Designing a minibinder against a DUF960 domain protein

A tryptophan on one helix is the most distinctive residue of this site on the target, a DUF960 domain-containing protein from Erysipelotrichales. Leucines line the same helix, and a nearby strand offers a phenylalanine and backbone groups for hydrogen bonding. The binder has 78 residues. All structures and binding changes here come from computational prediction, not measurement.

Target sequence: MFDNKRYLTRGIAFKVPLTIQLLIWQMIDKLRDKRSKVDYLQVFKVKHSDRHIIIEQSSSEPVFKDTFEFHTASVGTDEAEQVYTVWVMDDGEHTLMLFPEER

Starting binder: METIEDLFNDKNKKKAVKIAKKQYGPNYSDNTVAIILLLKLAEKGGTLEMKEGKDYQELTFTYKGKSKTLKFPKYELQ

Structure prediction before any mutation:
């Protein structure tokens, strides 16, 4: 599972920072290394704030949860707080990173 | 004892290139490789901090009291 060719939507490419994309892929790789049975849908809730960026991973069948946190050193004030959800889905032939609304 | 400079070696860079190629194909960027390297190093020890700007991000890796900061475009144009 999640060991086939990896793709991302145009929405992800233009709206999710490269660092966050790569971190999500690293969390997928970590899941594969830790578990033999994994849900085909992994849900990532990404929270940007002035103190940290938190990525919460979850799935249901089987239940799995993981969290990664960046500490941020704020310089300037051009960042707004934001929360968004990213999916990673394996359809048996492809692994796709996408926003839920792009399904 | 390993220093921060010892962690930025050819072996670790080659591992990051392999991951970048697997994830983004043969036209992976140098930025992708550098970020993957930092993320992999943070897994092993040290700390990784991010400074977010409008169009860029800075990643600071700290290991045993010494730091290295790299600056990247926030979004990749490829």
């Amino acid at each position: 599972m999640f060991d086939n060719k990896r793709y991302l939507t145009r929405g992800i490419a233009f709206k999710v920072p490269l660092t966050i994309q790569l971190l999500i892929w690293q969390m997928i790789d970590k899941l594969r290394d830790k578990r033999s049975k994994v849900d085909y849908l992994q849900v990532f809730k990404v929270k940007h704030s002035d103190r940290h960026i938190i990525i919460e991973q979850s799935s249901s069948e089987p239940v799995f949860k993981d969290t990664f946190e960046f500490h941020t050193a704020s310089v300037g004030t051009d960042e707004a707080e934001q929360v968004y959800t990213v999916w990673v889905m394996d359809d048996g032939e492809h692994t796709l990173m996408l926003f839920p609304e792009e399904r | 004892m390993e220093t921060i400079e010892d962690l930025f070696n050819d072996k670790n860079k080659k591992k990051a290139v392999k991951i970048a190629k697997k994830q983004y194909g043969p036209n992976y960027s140098d930025n992708t490789v550098a970020i993957i390297l930092l993320l992999k190093l943070a897994e092993k020890g040290g700390t990784l901090e991010m400074k977010e700007g409008k169009d860029y991000q800075e990643l600071t890796f700290t290991y045993k009291g010494k730091s290295k900061t790299l600056k990247f475009p926030k979004y990749e144009l490829q």

Each mutant makes one substitution in the best design so far and is compared with it. Substitutions always refer to binder positions.

The first mutant carries Q57→I, and its predicted affinity falls sharply. Q57, on the binder's second strand, hydrogen-bonds to target T19, which an isoleucine side chain cannot do. The mutant yields no reliable model of the complex, so the lost bond is only a plausible cause.

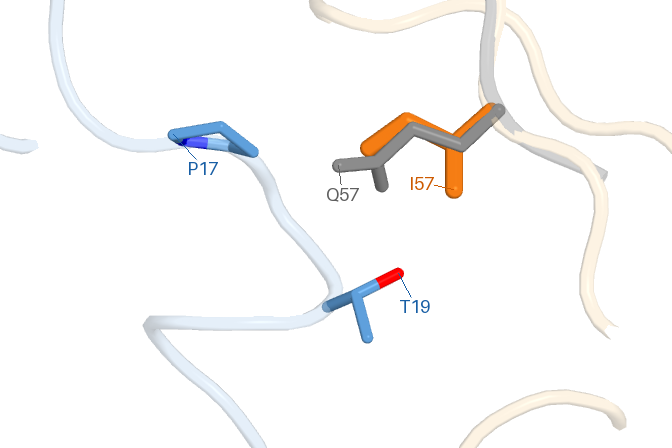
Q57→I overlaid on the starting pose near target P17 and T19, with the old side chain gray, the new one orange and target residues blue. Only one of the repeated predictions is pictured each time, with dashes for its possible hydrogen bonds; a bond that most other predictions lack is treated as absent in the text.

Applied to the starting design, K74→Y strongly disfavors predicted binding. This loop lysine lies against target P17 and makes a backbone hydrogen bond with L18. Tyrosine trades a flexible, charged chain for a rigid ring, and the model cannot place the binder with any certainty.

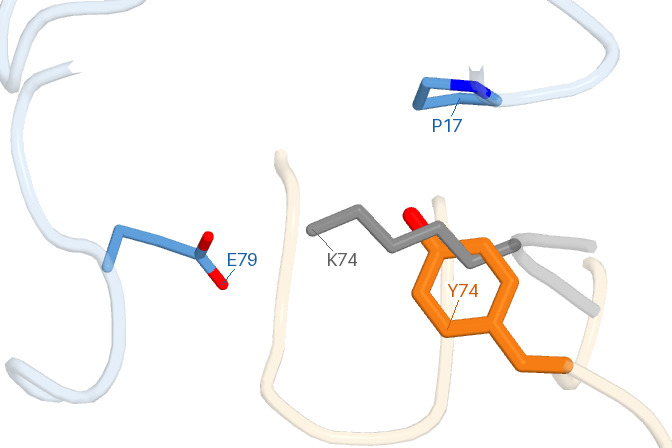
K74→Y overlaid on the starting pose near target P17 and E79.

With L39→F, the binder is predicted to bind more readily. On the second helix, leucine touches target L22 and L23, whereas phenylalanine touches L23 and F70. The larger ring probably fills the hydrophobic space between the target's helix and strand better. Binder Y24 also gains contact with target L18 and W25. This becomes the best design so far, and F39 is carried forward.

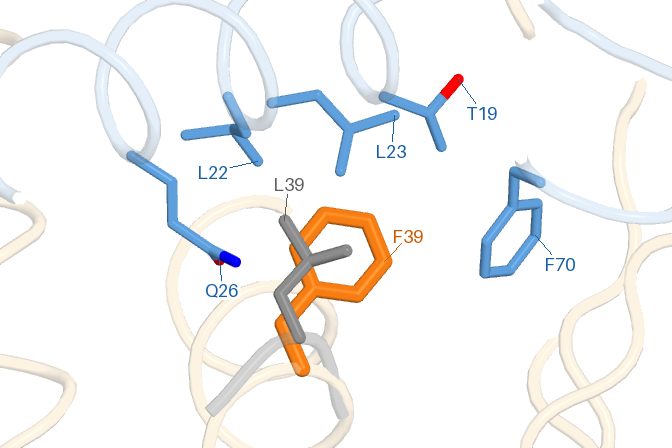
L39→F among target T19, L22, L23, Q26 and F70.

M50→V likely makes a looser binder, by the prediction. On the first strand, methionine reaches target T19, I53, F70 and T72. Valine keeps all but T19, and the backbone hydrogen bond shifts from target A73 to H71. A short side chain that branches next to the backbone may fit this strand pairing less well.

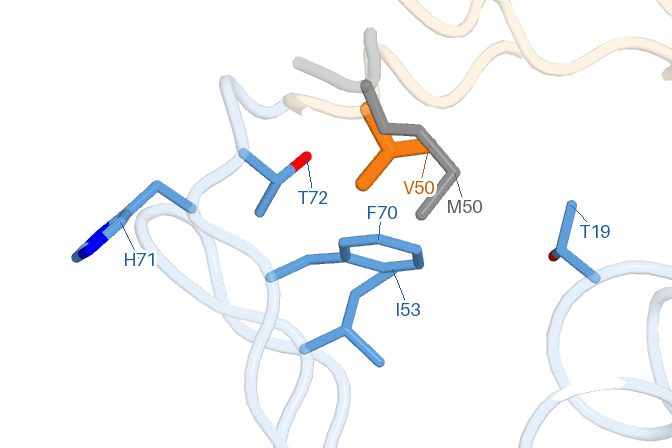
M50→V beside target T19, I53, F70, H71 and T72.

Modelling Q57→I again, now alongside F39, suggests much poorer binding. Here the glutamine both hydrogen-bonds to target T19 and rests against it. With isoleucine, there is again no dependable pose, so F39 does not make this substitution tolerable.

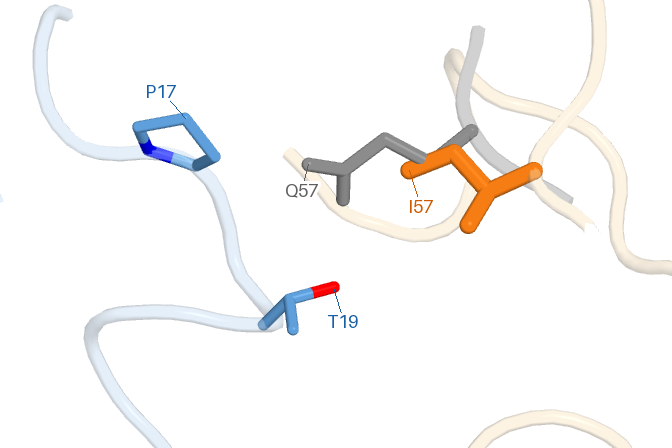
Q57→I near target P17 and T19.

The next mutant carries L48→F, and its computed affinity drops steeply. Both residues meet target F70 from the first strand, but binder M50 loses target T19 and T72, and binder Y24 loses L18. With F39 already against F70, another ring may crowd its neighbors.

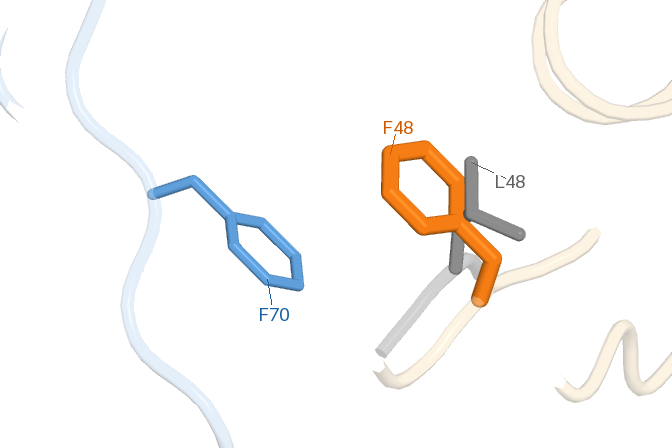
L48→F beside target F70.

Applied to the best design so far, Y24→F strongly disfavors modelled binding. From the first helix, tyrosine touches target L8, L18, L22 and W25 and hydrogen-bonds to Q21. Phenylalanine lacks the hydroxyl and keeps only L22. The salt bridge from binder K22 to target D29 also goes, as does M50's backbone bond to A73. The hydroxyl may help seat this helix.

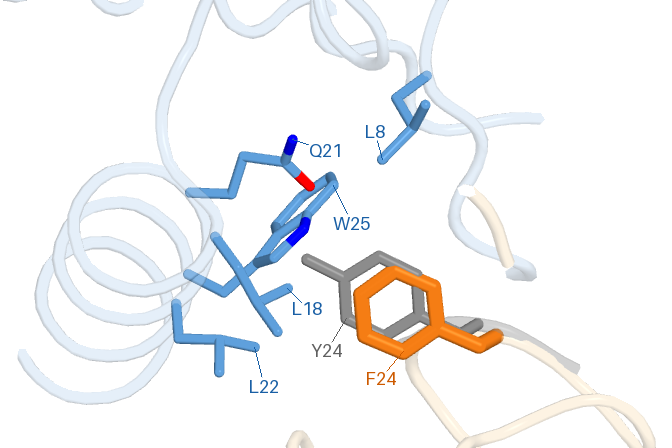
Y24→F among target L8, L18, Q21, L22 and W25.

With L48→I, the binder is expected to bind less readily. Isoleucine still touches target F70, but the K22 salt bridge and Y24's contact with target L18 disappear, while binder Q23 gains a hydrogen bond to target R6. Since the two side chains are the same size, leucine's shape seems to matter.

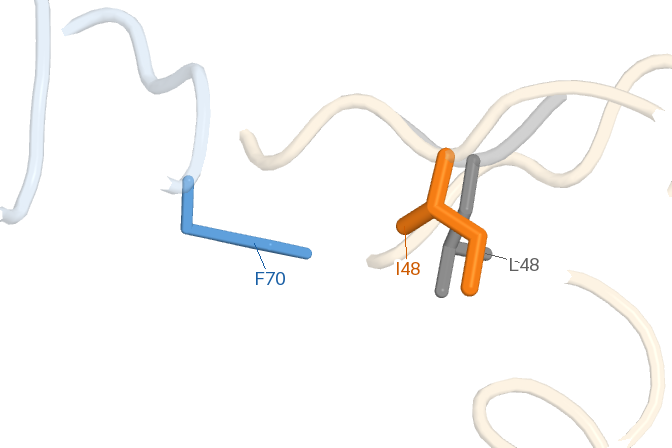
L48→I beside target F70.

K74→W is predicted to make a far looser binder. In the best design so far, the lysine forms a salt bridge with target E79 as well as its backbone bond to L18. Tryptophan is bulky and uncharged and, like tyrosine, leaves the binder without a credible placement.

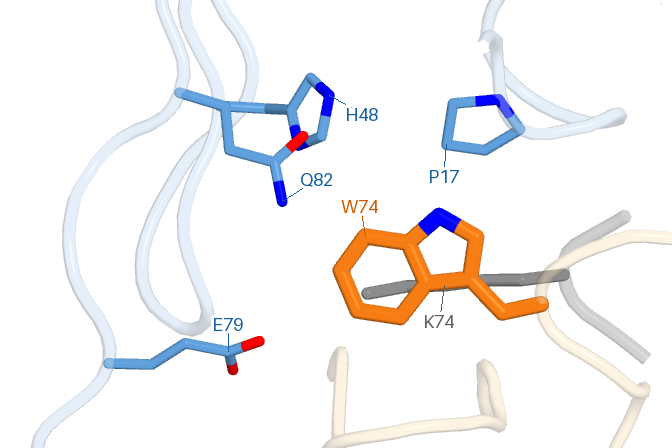
K74→W near target P17, H48, E79 and Q82.

Modelling K74→R suggests poorer binding. Arginine retains the backbone bond to target L18 and touches P17, but makes no salt bridge with E79. Positive charge alone appears insufficient, and lysine's compact tip may reach the carboxylate more easily.

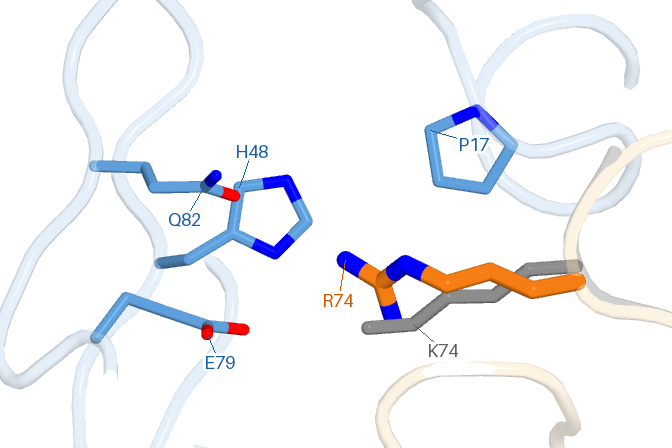
K74→R near target P17, H48, E79 and Q82.

Another mutant carries Y24→R, and its predicted affinity holds steady. Arginine gives up target L8, L18 and W25 but keeps L22 and the hydrogen bond to Q21, while binder Q23 gains a bond to target D29. Set beside the phenylalanine result, this suggests that the bond to Q21 matters more than an aromatic ring. Y24 stays.

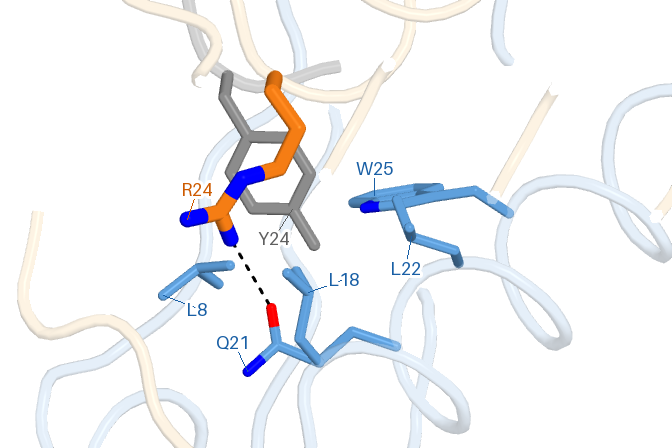
Y24→R among target L8, L18, Q21, L22 and W25.

Applied to the best design so far, Q23→W favors predicted binding. On the first helix, glutamine touches only target W25. Tryptophan spreads across R6, L22, W25, Q26 and D29 and hydrogen-bonds to D29. Its broad ring and NH group seem to suit this partly polar surface, outweighing small losses such as binder E43's bond to target Q26. The design with W23 and F39 is carried forward.

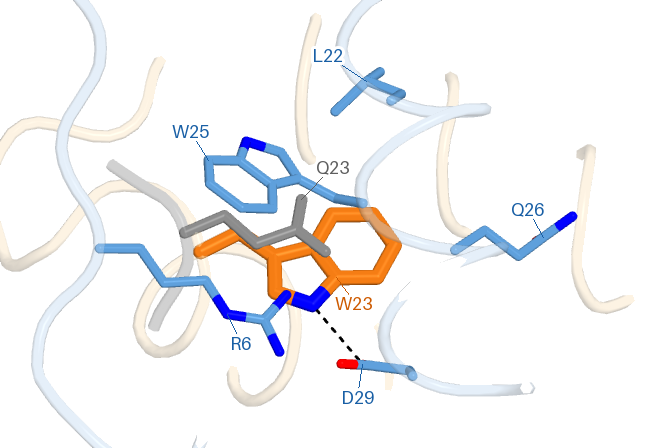
Q23→W among target R6, L22, W25, Q26 and D29.

With M50→L, the binder is expected to bind as before. Leucine loses target T19 and I53 but keeps F70, T72 and the backbone bond to A73, and adds one to H71. Losing T19 therefore seems an unlikely explanation for valine's result, and side-chain shape or the A73 bond a likelier one. M50 stays.

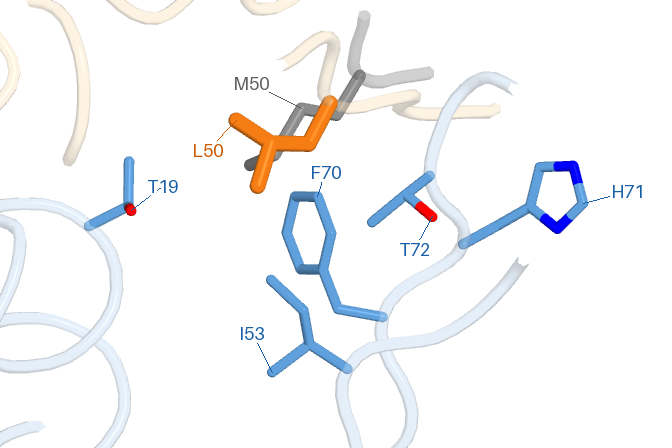
M50→L beside target T19, I53, F70, H71 and T72.

E43→R likely leaves the binder neither tighter nor looser in the model. In the current design, this second-helix glutamate only grazes target Q26, and arginine does the same. That may be why reversing the charge matters so little. E43 is retained.

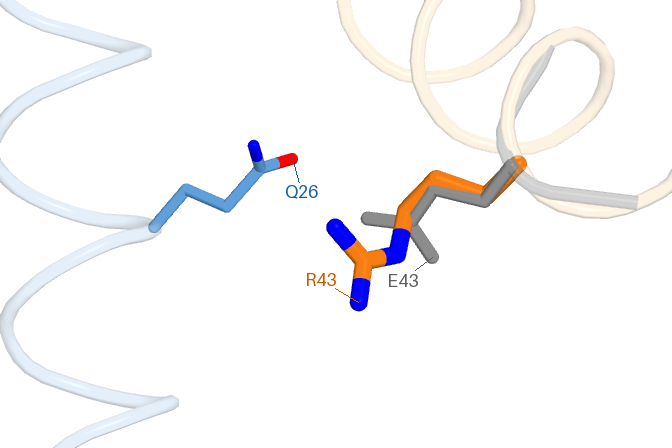
E43→R near target Q26.

Modelling L77→F suggests unchanged binding. In the binder's tail, leucine touches target A13 and F14, while phenylalanine touches only F14, and binder E76 picks up target L18. The larger ring brings no evident benefit, so L77 stays.

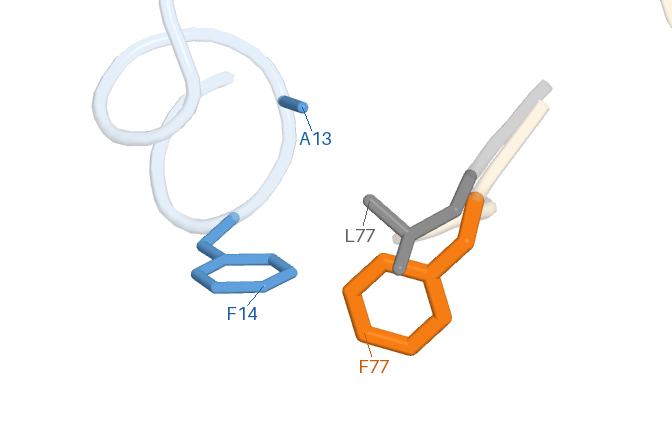
L77→F beside target A13 and F14.

A further mutant carries Q57→F, and its predicted affinity falls. The ring leans on target T19 in place of the hydrogen bond, and binder E52 loses its backbone bonds to target A73 and V75. Together with isoleucine, this suggests that hydrophobic contact cannot replace the polar bond.

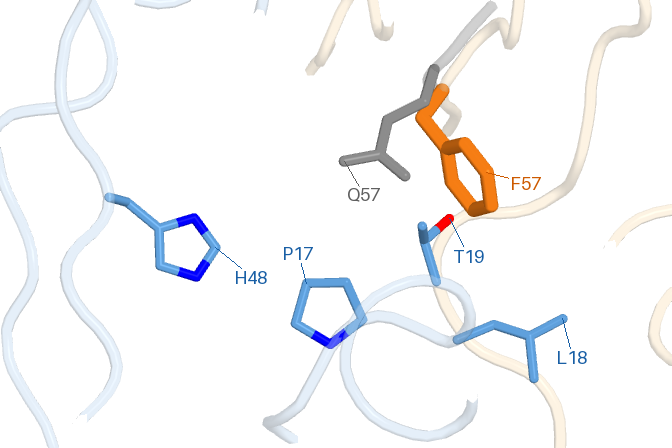
Q57→F near target P17, L18, T19 and H48.

Applied to the best design so far, K74→H strongly disfavors computed binding. The backbone bond to target L18 survives, but the E79 salt bridge goes, along with binder E52's bonds to target H48, A73 and V75. Histidine is probably too short and too weakly charged to stand in for lysine.

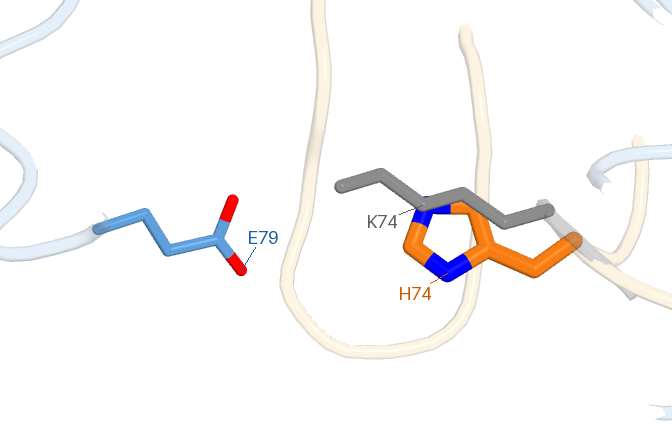
K74→H near target E79.

The best design overall combines L39→F and Q23→W. It is predicted to bind far better than the start, and its interface is modelled with confidence.

Final binder: METIEDLFNDKNKKKAVKIAKKWYGPNYSDNTVAIILLFKLAEKGGTLEMKEGKDYQELTFTYKGKSKTLKFPKYELQ

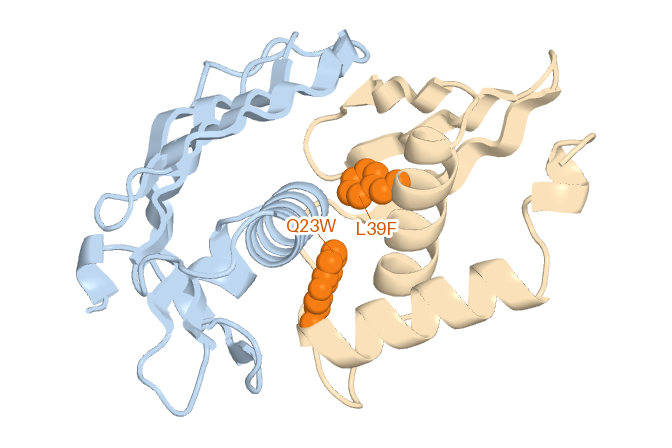
The final complex, with the target pale blue, the binder pale orange and the side chains that differ from the start as orange spheres.

For this target, the predictions favor large aromatic side chains in two places: tryptophan at binder position 23, covering target W25 and bonding to D29, and phenylalanine at 39, between target L23 and F70. Binder I35 and I36 against target L22, and Y75 along target F14 to P17, also contribute contacts but are untested. On the first strand, the predictions favor leucine at 48 and methionine or leucine at 50, with the backbone bonds from 50 and 52 to the target intact.

They also favor specific polar partners: a hydrogen-bonding tyrosine or arginine at 24 for target Q21, glutamine at 57 for T19, and lysine at 74 near E79. Position 43 tolerates a charge reversal and 77 a larger ring, without predicted gain. The substitutions to avoid are purely hydrophobic side chains at 24 or 57, rings or arginine at 74, phenylalanine or isoleucine at 48, and valine at 50.